# A nanobody interface on a head-tail connector protein

The nanobody covered a largely helical surface of the head-tail connector protein from Pediococcus pentosaceus, where leucine and tyrosine side chains lay among polar residues and adjoining loops. All structures and binding outcomes here were computed, not measured.

Target sequence: MTNYKLDDAKKEELVEMLRDSLRLPGDIDAKLLNMYVLSSVQYVLNSINDEQTFDAVVASDLFNFVVVDYATLLYSNRGGVNVPITDNIKSALLQLNSYGY

Starting nanobody: QVQLVESGGGSVQAGGSLRLSCAASGSIFSIIFMGWYRQAPGKQRELVAAITDGGTAVYADFVKGRFTISRDNAKNTVYLQMNSLKPEDTAVYYCKALVQLLEPPFLLVNYWGQGTQVTVSS

Predicted starting complex, target first:
């Protein structure tokens, strides 16, 4: 598990993107969305080979897409078993791992 | 736990070809991608090519169409066909895999092979 400290403004941006993706009104499930965003950020950063690239990765639009897409998947399946990663997420993780090379 | 076993390295003359193989085995739920990195003496390790299990590939700019990565999903094996080799391609080539482990909580973990030497003589 990484110890990367996500900027609070970035976290709130991702939570709002997730809320928009799920079409949830107001502050519905606010605590839960926060948890899924933080879990998804850790999941993505755990996949990155070179921690020196984390700032560039976190700043990218592709990172936002992967985090929100994965968190959407977790939210949609929150009562089920662990869910396989989609091909879109796999391709995005590969691209994120090419930063700094 | 997962193991990566590399093969196919060796010495060739400039202009020659080599084919590298890397097979992954162990407690694997899913392989996200596999690929090749290289490290020449005194240089930092750099990406050569990588491929997802769905066939999406990326290549470093220096490859310039000389190398082709491919994958046999049934064998969890990736291949790097290296053509038109140059002395500057001399390096240790490392297999890498991003693997989702079979055991809960199904973590994503990077695995590296031991490396295989490629030497290209002028």
């Amino acid at each position: 598990m990484t110890n990367y400290k996500l900027d609070d403004a970035k976290k709130e941006e991702l939570v709002e993107m997730l809320r928009d993706s799920l079409r949830l009104p107001g502050d519905i499930d606010a605590k839960l969305l926060n948890m899924y965003v933080l879990s998804s950020v850790q999941y993505v950063l755990n996949s990155i080979n070179d921690e020196q690239t984390f700032d560039a990765v976190v700043a990218s639009d592709l990172f936002n897409f992967v985090v929100v897409d994965y968190a959407t998947l977790l939210y949609s399946n929150r009562g089920g078993v662990n869910v396989p990663i989609t091909d879109n997420i796999k391709s995005a993780l590969l691209q994120l791992n090419s930063y700094g090379y | 736990q997962v193991q990566l076993v590399e093969s196919g390295g060796g010495s060739v003359q400039a202009g020659g070809s080599l084919r590298l193989s890397c097979a992954a085995s162990g407690s694997i739920f899913s392989i996200i991608f596999m690929g090749w990195y290289r490290q020449a003496p005194g240089k930092q390790r750099e990406l050569v090519a990588a491929i997802t299990d769905g066939g999406t590939a990326v290549y470093a700019d220096f490859v310039k169409g000389r190398f082709t990565i491919s994958r046999d999903n049934a064998k969890n094996t990736v291949y790097l066909q290296m053509n038109s080799l140059k002395p500057e391609d001399t390096a240790v080539y490392y297999c890498k895999a991003l693997v989702q482990l079979l055991e809960p909580p199904f973590l994503l973990v990077n695995y590296w092979g031991q490396g295989t030497q490629v030497t290209v003589s002028s």

Numbering ran sequentially along each chain rather than by an antibody scheme. In the starting model, CDR1 and CDR2 gathered around target Lys90 and Leu94, CDR3 reached target Tyr43, Ser47 and Asn82, and the framework met target Asn49 and Tyr101. Each trial changed the template, meaning the best nanobody so far.

## The Leu94 and Ser47 patches of the target

Trial 1 put histidine in place of Phe33 and glycine in place of Phe106. Predicted binding was reduced. Phe33 in CDR1 had rested against target Leu94 and Asn97, and Phe106 in CDR3 against target Asn82. The variant could not be placed reliably, so its contacts were unknown and neither change could be blamed alone.

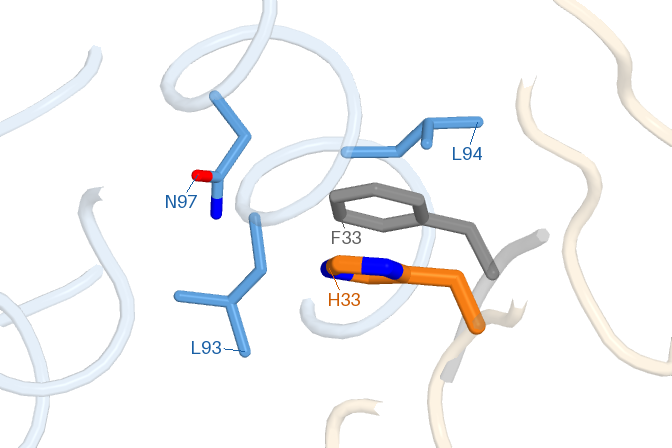
Histidine (orange) in place of binder Phe33 (gray), with target Leu93, Leu94 and Asn97 (blue). Throughout, dashed lines are the polar contacts of just the one model drawn; the discussion ignores those that don't recur across predictions.

Trial 2 introduced alanine in place of Phe33, glutamate in place of Leu98 and tyrosine in place of Leu108. Predicted affinity fell sharply. Both CDR3 leucines had touched target Ser47, with Leu108 also meeting target Tyr43. No dependable pose emerged, but removing a ring beside target Leu94 while adding a charge nearby may have disrupted the packing.

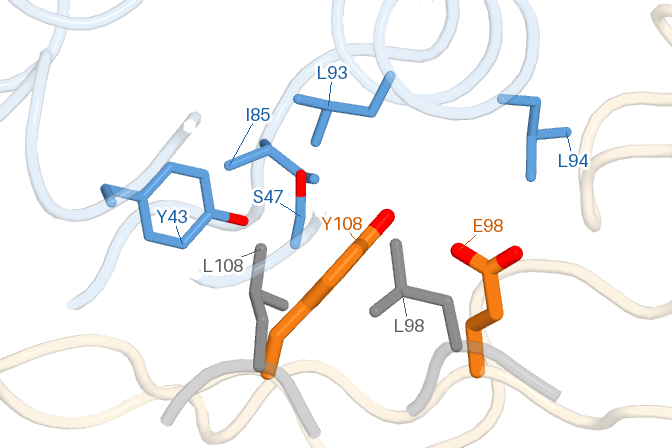
Tyrosine in place of Leu108 and glutamate in place of Leu98, with target Tyr43, Ser47 and Leu93.

In trial 3, arginine in place of Val58, leucine in place of Gln100 and phenylalanine in place of Asn110 were computed to be strongly unfavorable. Val58 in CDR2 had leaned on target Leu94, while Gln100 grazed target Tyr43 and Ile85, and Asn110 skirted target residues Asn46 to Asn49. A phenyl ring may have suited that mostly polar stretch poorly, although the new geometry was uncertain.

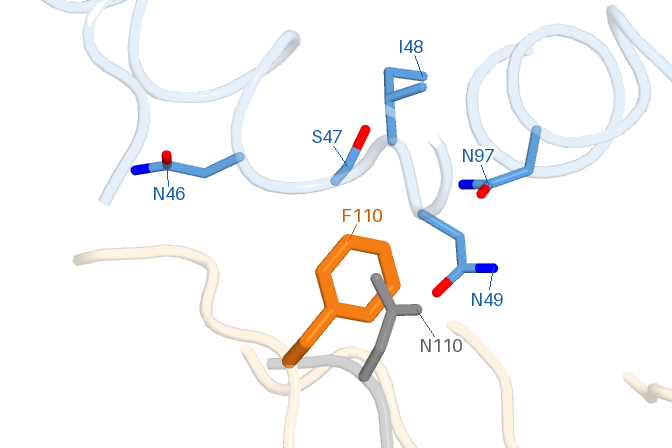
Phenylalanine in place of Asn110, with target Asn46, Ser47, Ile48 and Asn49.

Trial 4 placed methionine in place of Phe29 and lysine in place of Asn110. Predicted binding was essentially unchanged, and the template stayed. Lys110 lay against target Asn46 and Ile48 and hydrogen-bonded to their backbone. However, Met29 found no lasting partner where Phe29 had met target Pro84, and binder Tyr37 lost target Tyr101. Gains and losses may have cancelled.

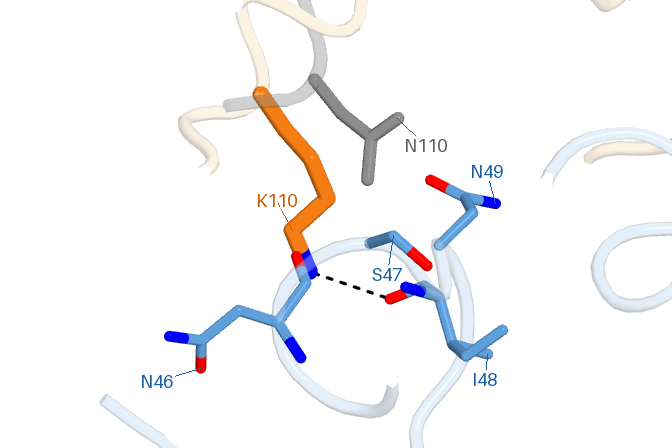
Lysine in place of Asn110, with target residues Asn46 to Asn49.

Trial 5 combined glutamine in place of Phe33, leucine in place of Thr52 and asparagine in place of Leu98, and was predicted to be very damaging. Phe33 and Thr52 had shared target Leu94, while Leu98 covered target Ser47. Amides are costly to bury without hydrogen-bond partners, a possible explanation that the uncertain model could not confirm.

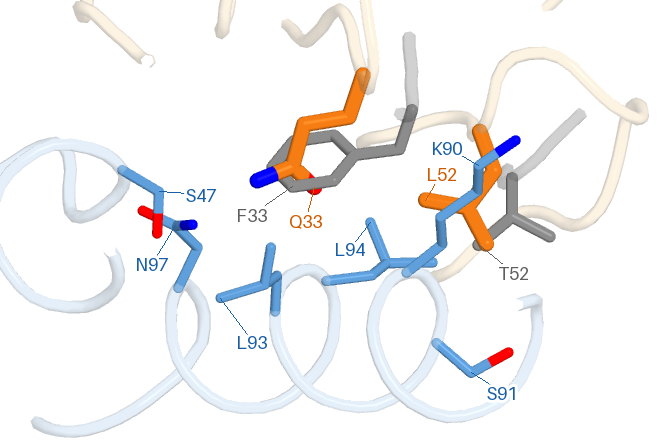
Glutamine in place of Phe33 and leucine in place of Thr52, with target Lys90, Ser91, Leu94 and Asn97.

## Target Lys90 and the neighboring CDR contacts

With aspartate in place of Ile32, threonine in place of Asp53 and lysine in place of Leu98, trial 6 was expected to reduce affinity greatly. Ile32 had contacted target Ile85 and Lys90, and Asp53 had formed a salt bridge with that lysine. No reliable complex was obtained. Removing the bridging acid and charging two hydrophobic positions could each have contributed.

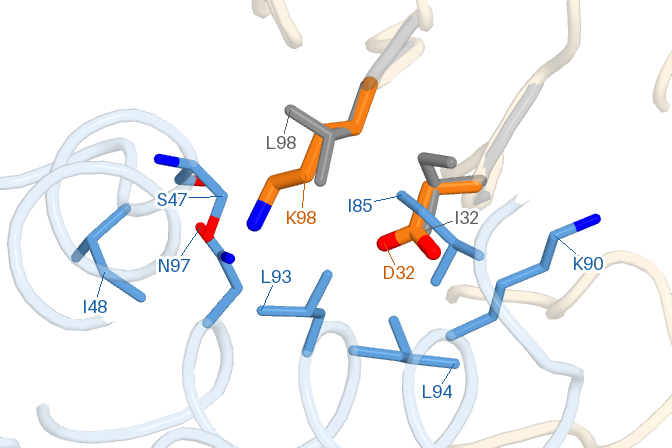
Aspartate in place of Ile32 and lysine in place of Leu98, overlaid on the template's pose with target Ser47, Ile85 and Lys90.

Trial 7 put glutamine in place of Leu98, tyrosine in place of Phe106 and arginine in place of Asn110, all in CDR3. Predicted affinity fell. The leucine had met target Ser47 and the phenylalanine target Asn82, whereas the asparagine made only glancing contact. Greater polarity at position 98 may have mattered, but the new contacts were unresolved.

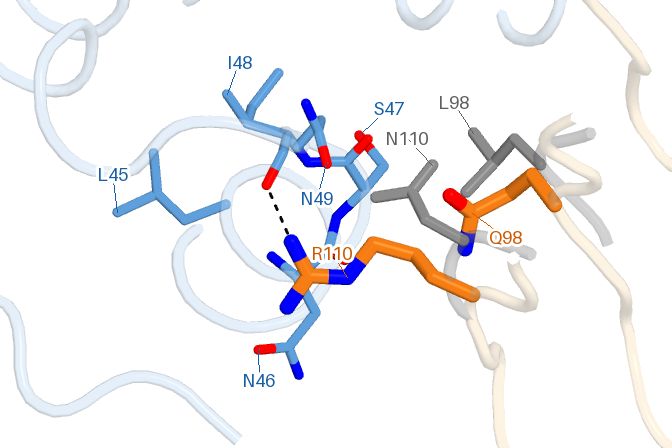
Arginine in place of Asn110 and glutamine in place of Leu98, with target residues Leu45 to Asn49.

Histidine in place of Phe33, valine in place of Thr56 and isoleucine in place of Val58 made up trial 8, which was computed to be unfavorable. All three positions bordered target Leu94, Thr56 only loosely. Extra hydrophobicity in CDR2 brought no net benefit in this combination, and without a trustworthy pose the cause remained open.

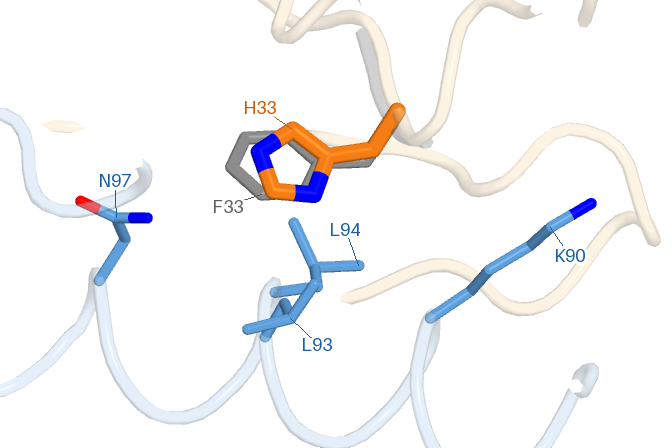
Histidine in place of Phe33, with target Lys90, Leu93, Leu94 and Asn97.

Trial 9 used serine in place of Thr52, serine in place of Leu98 and aspartate in place of Phe106. Predicted binding was greatly reduced. The original side chains had touched target Leu94, Ser47 and Asn82, respectively. Each replacement offered less nonpolar surface, which plausibly weakened packing across the site, though the variant's position was undetermined.

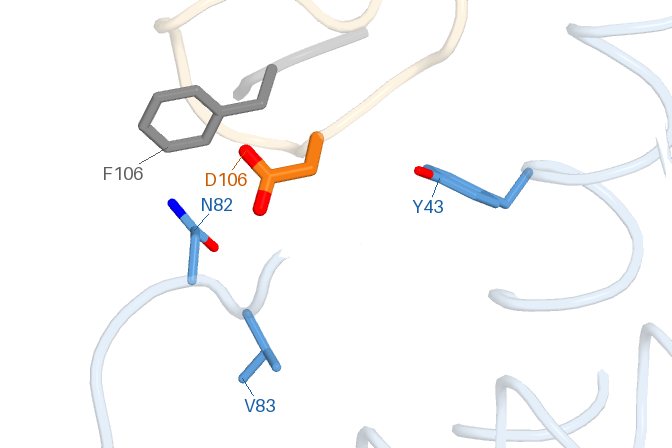
Aspartate in place of Phe106, overlaid on the template's pose with target Tyr43, Asn82 and Val83.

In trial 10, arginine in place of Asp53, proline in place of Leu98 and threonine in place of Asn110 were predicted to be severely damaging. Arginine removed an acid near target Asp87, but also turned the salt-bridge partner of target Lys90 into a like charge. Proline may have distorted the binder's backbone near target Ser47. Neither idea could be checked against a credible pose.

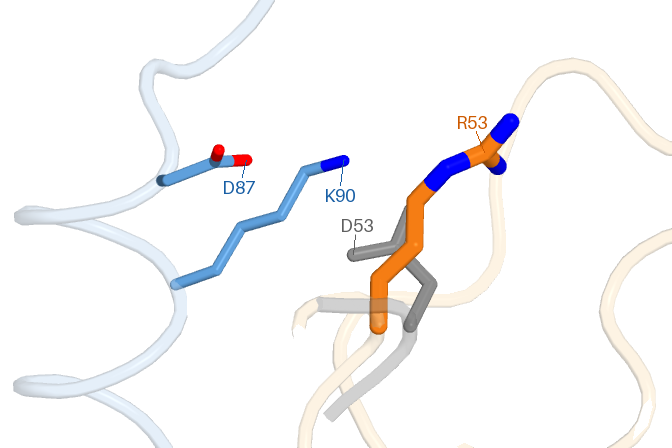
Arginine in place of Asp53, overlaid on the template's pose with target Asp87 and Lys90.

Trial 11 introduced phenylalanine in place of Ile51, serine in place of Thr56 and tryptophan in place of Leu108. Predicted affinity fell steeply. The two CDR2 residues had only brushed target Leu94, while Leu108 sat against target Tyr43 and Ser47. The new arrangement was uncertain, but the larger rings might have crowded the interface or the nanobody's own core.

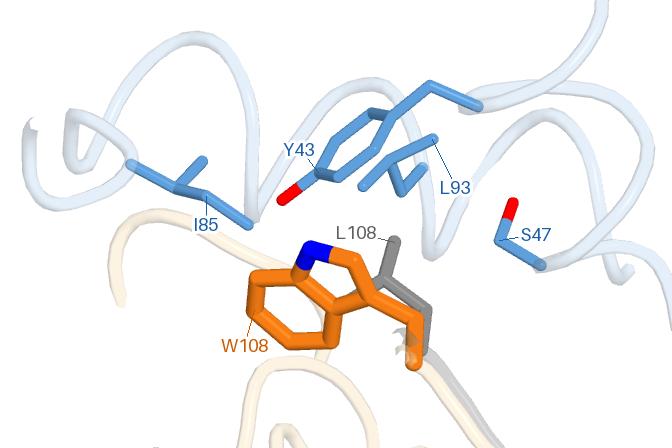
Tryptophan in place of Leu108, overlaid on the template's pose with target Tyr43, Ser47, Ile85 and Leu93.

Trial 12, with tyrosine in place of Ile32 and proline in place of Thr52, was computed to be highly unfavorable. Ile32 had fitted against target Ile85 and Lys90, and Thr52 against target Leu94. No convincing placement was found. Tyrosine may have been too bulky, or proline, which lacks a backbone hydrogen-bond donor, may have reshaped CDR2.

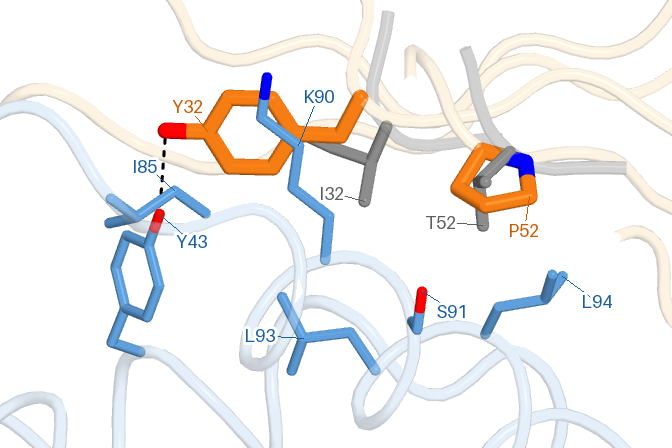
Tyrosine in place of Ile32 and proline in place of Thr52, with target Ile85, Lys90 and Leu94.

Trial 13 put arginine in place of Phe33, proline in place of Ala50 and phenylalanine in place of Leu98. The set was expected to reduce affinity substantially. Phe33 and Ala50 had flanked target Leu94, and Leu98 had met target Ser47. Charge beside a leucine, backbone strain and added bulk were all possible causes, which the unreliable model could not separate.

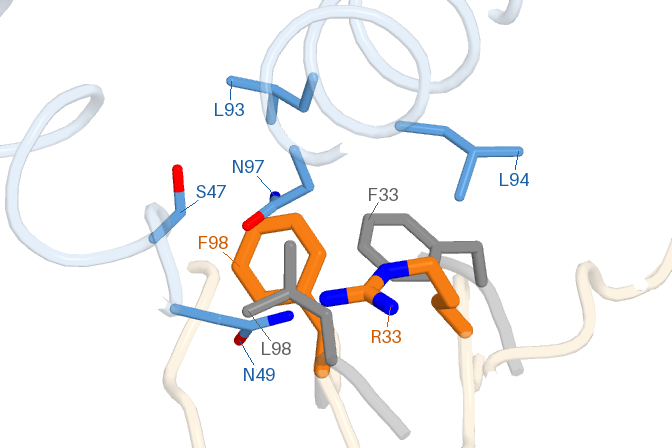
Arginine in place of Phe33 and phenylalanine in place of Leu98, with target Ser47, Leu94 and Asn97.

## The target's Asn82 loop and adjoining helix

With aspartate in place of Val58 and glycine in place of Phe106, predicted binding was improved in trial 14, and both changes entered the template. Asp58 kept the contact with target Leu94 and added a hydrogen bond to target Ser98. Where Phe106 had rested on target Asn82, the Gly106 backbone hydrogen-bonded to target Tyr70 and Asn82.

Nearby, binder Gln100 bonded to the backbone of target Val83, and the backbone of binder Leu101 to target Asn82. Binder Thr52 gained contact with target Lys90, while binder Tyr37 and Leu108 lost target Tyr101 and Tyr43, respectively. Glycine may have let CDR3 settle closer, but it had also been part of the unfavorable pair in trial 1, so the gain could be assigned only to the combination.

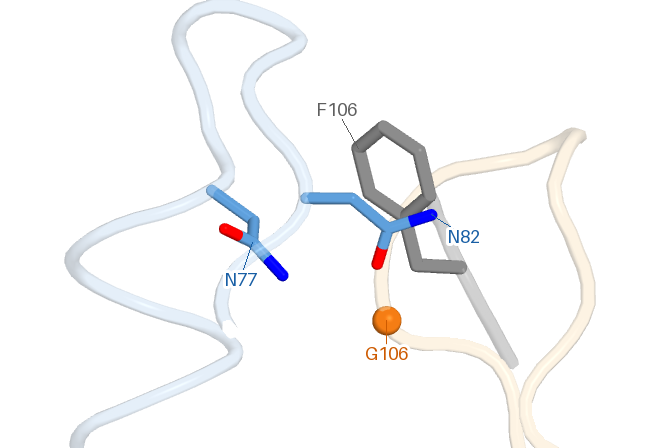
Glycine in place of Phe106, with the earlier binder overlaid on the variant's pose beside target Asn77 and Asn82.

Trial 15 introduced histidine in place of Phe33, threonine in place of Ala57 and phenylalanine in place of Leu102. Predicted affinity rose sharply, and all three were carried forward. Phe33 had touched target Leu93, Leu94 and Asn97, whereas His33 kept only Leu94. Position 57 had no stable target contact before or after, and Phe102 lost the backbone hydrogen bond that Leu102 had made to target Asn82.

These local contacts did not explain the gain, but the pose also shifted. Binder Ala50 regained target Leu94, while binder Thr52 left it to meet target Ser91 and hydrogen-bond to target Asp87. Binder Phe29 released target Asn82 and Pro84. The new seating of CDR2 may have supplied the benefit. Since His33 had accompanied losses in trials 1 and 8, any value it had probably depended on the other changes.

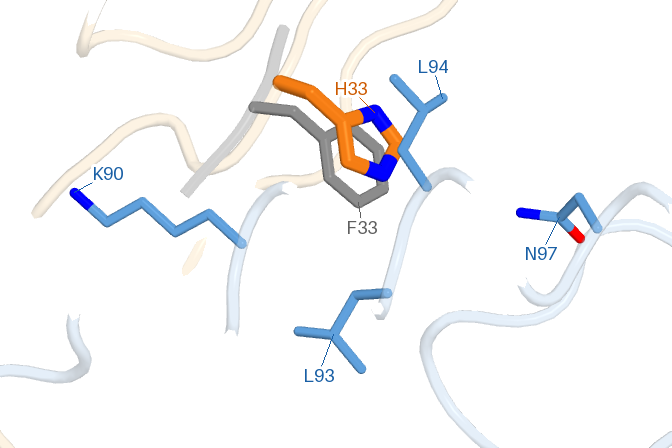
Histidine in place of Phe33, shown beside target Lys90, Leu93, Leu94 and Asn97.

## Around target Asp87 and Tyr43

In trial 16, serine in place of Thr52 and phenylalanine in place of Leu108 were predicted to be very damaging. Thr52 had bonded to target Asp87 while nestling against target Lys90 and Ser91, and Leu108 again touched target Tyr43 in this template. Serine kept the hydroxyl, so the missing methyl group or the bulkier ring at 108 may have been responsible. The variant's contacts could not be established.

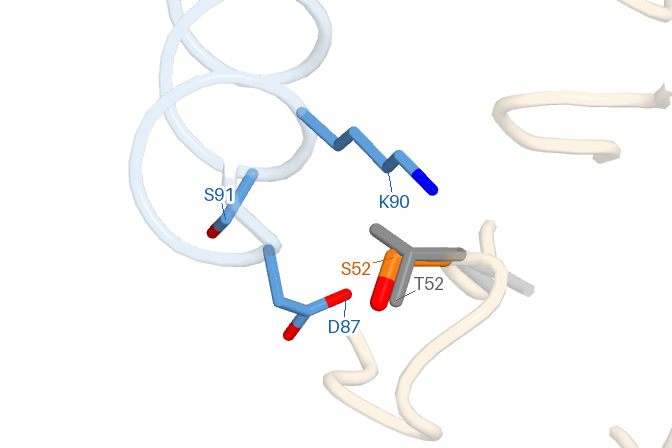
Serine in place of Thr52, overlaid on the template's pose with target Asp87, Lys90 and Ser91.

Trial 17 paired lysine in place of Asp53 with serine in place of Asn110. Predicted binding was much reduced. Asp53 had maintained its salt bridge to target Lys90, and Asn110 by then hydrogen-bonded to the backbone of target Ser47 and Ile48. Although no firm pose emerged, lysine could have repelled target Lys90, and serine may have been too short to reach that backbone.

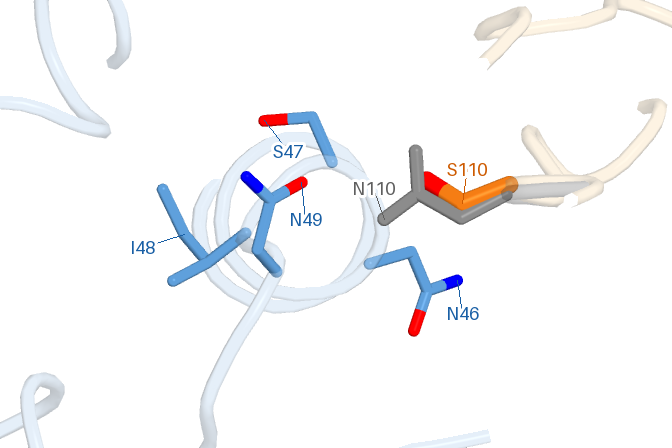
Serine in place of Asn110, overlaid on the template's pose with target residues Asn46 to Asn49.

Trial 18 put serine in place of Pro105, lysine in place of Gly106 and tyrosine in place of Leu108, and was computed to be strongly unfavorable. Pro105 had lightly touched target Tyr70 and Leu74, and Gly106 target Tyr43 and Tyr70, while Leu108 lay against target Tyr43. Replacing proline and glycine may have altered the CDR3 turn, and tyrosine may have crowded the site, but the complex was too uncertain to tell.

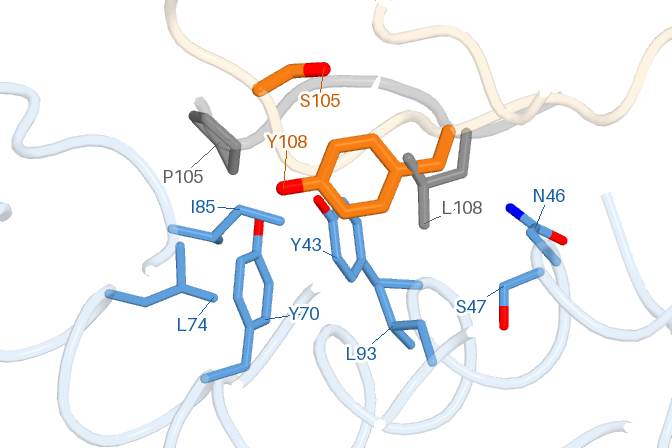
Tyrosine in place of Leu108 and serine in place of Pro105, overlaid on the template's pose with target Tyr43, Tyr70 and Leu74.

## The interface as a whole

The best design came from trial 15, with predicted binding far above that of the start and a confidently modelled interface. It carried His33, Thr57, Asp58, Phe102 and Gly106.

Final nanobody: QVQLVESGGGSVQAGGSLRLSCAASGSIFSIIHMGWYRQAPGKQRELVAAITDGGTTDYADFVKGRFTISRDNAKNTVYLQMNSLKPEDTAVYYCKALVQLFEPPGLLVNYWGQGTQVTVSS

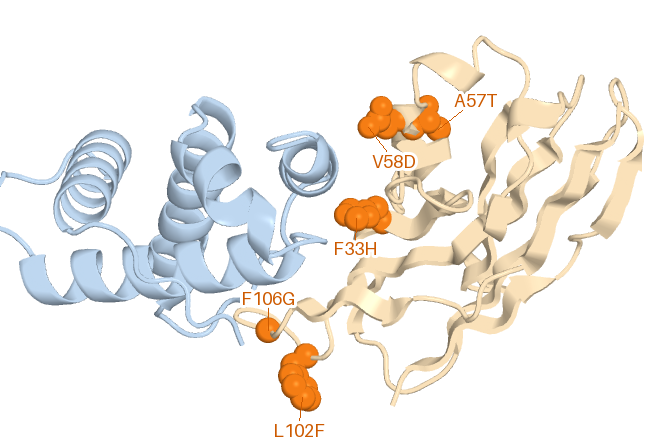
The final complex, with the target pale blue, the binder pale orange and side chains differing from the start as orange spheres.

Along the target helix bearing Leu94, the predictions favored compact packing bordered by polar contacts. Binder His33, Ala50 and Asp58 surrounded that leucine, with Asp58 hydrogen-bonding to target Gln95 in the final pose. Target Lys90 was met by aliphatic Ile32 and acidic Asp53, while target Asp87 took hydrogen bonds from binder Thr52, Thr56 and the Gly54 backbone.

In CDR3, the predictions favored leucine at 98 against target Ser47 and Leu93, leucine at 108 against target Tyr43, and glycine at 106 in company with Asp58. The amides of binder Gln100 and Asn110 bonded to target Tyr43 and to the backbone of target Ser47 and Ile48, respectively. Binder Tyr37, Lys96 and Trp112 held target Asn49.

The predictions disfavored designs with a positive charge at binder position 53, an aromatic ring at 108, or any of the tested replacements for Ile32, Thr52 or Leu98. Because every trial combined changes, these preferences applied to combinations, and none was established for a single residue alone.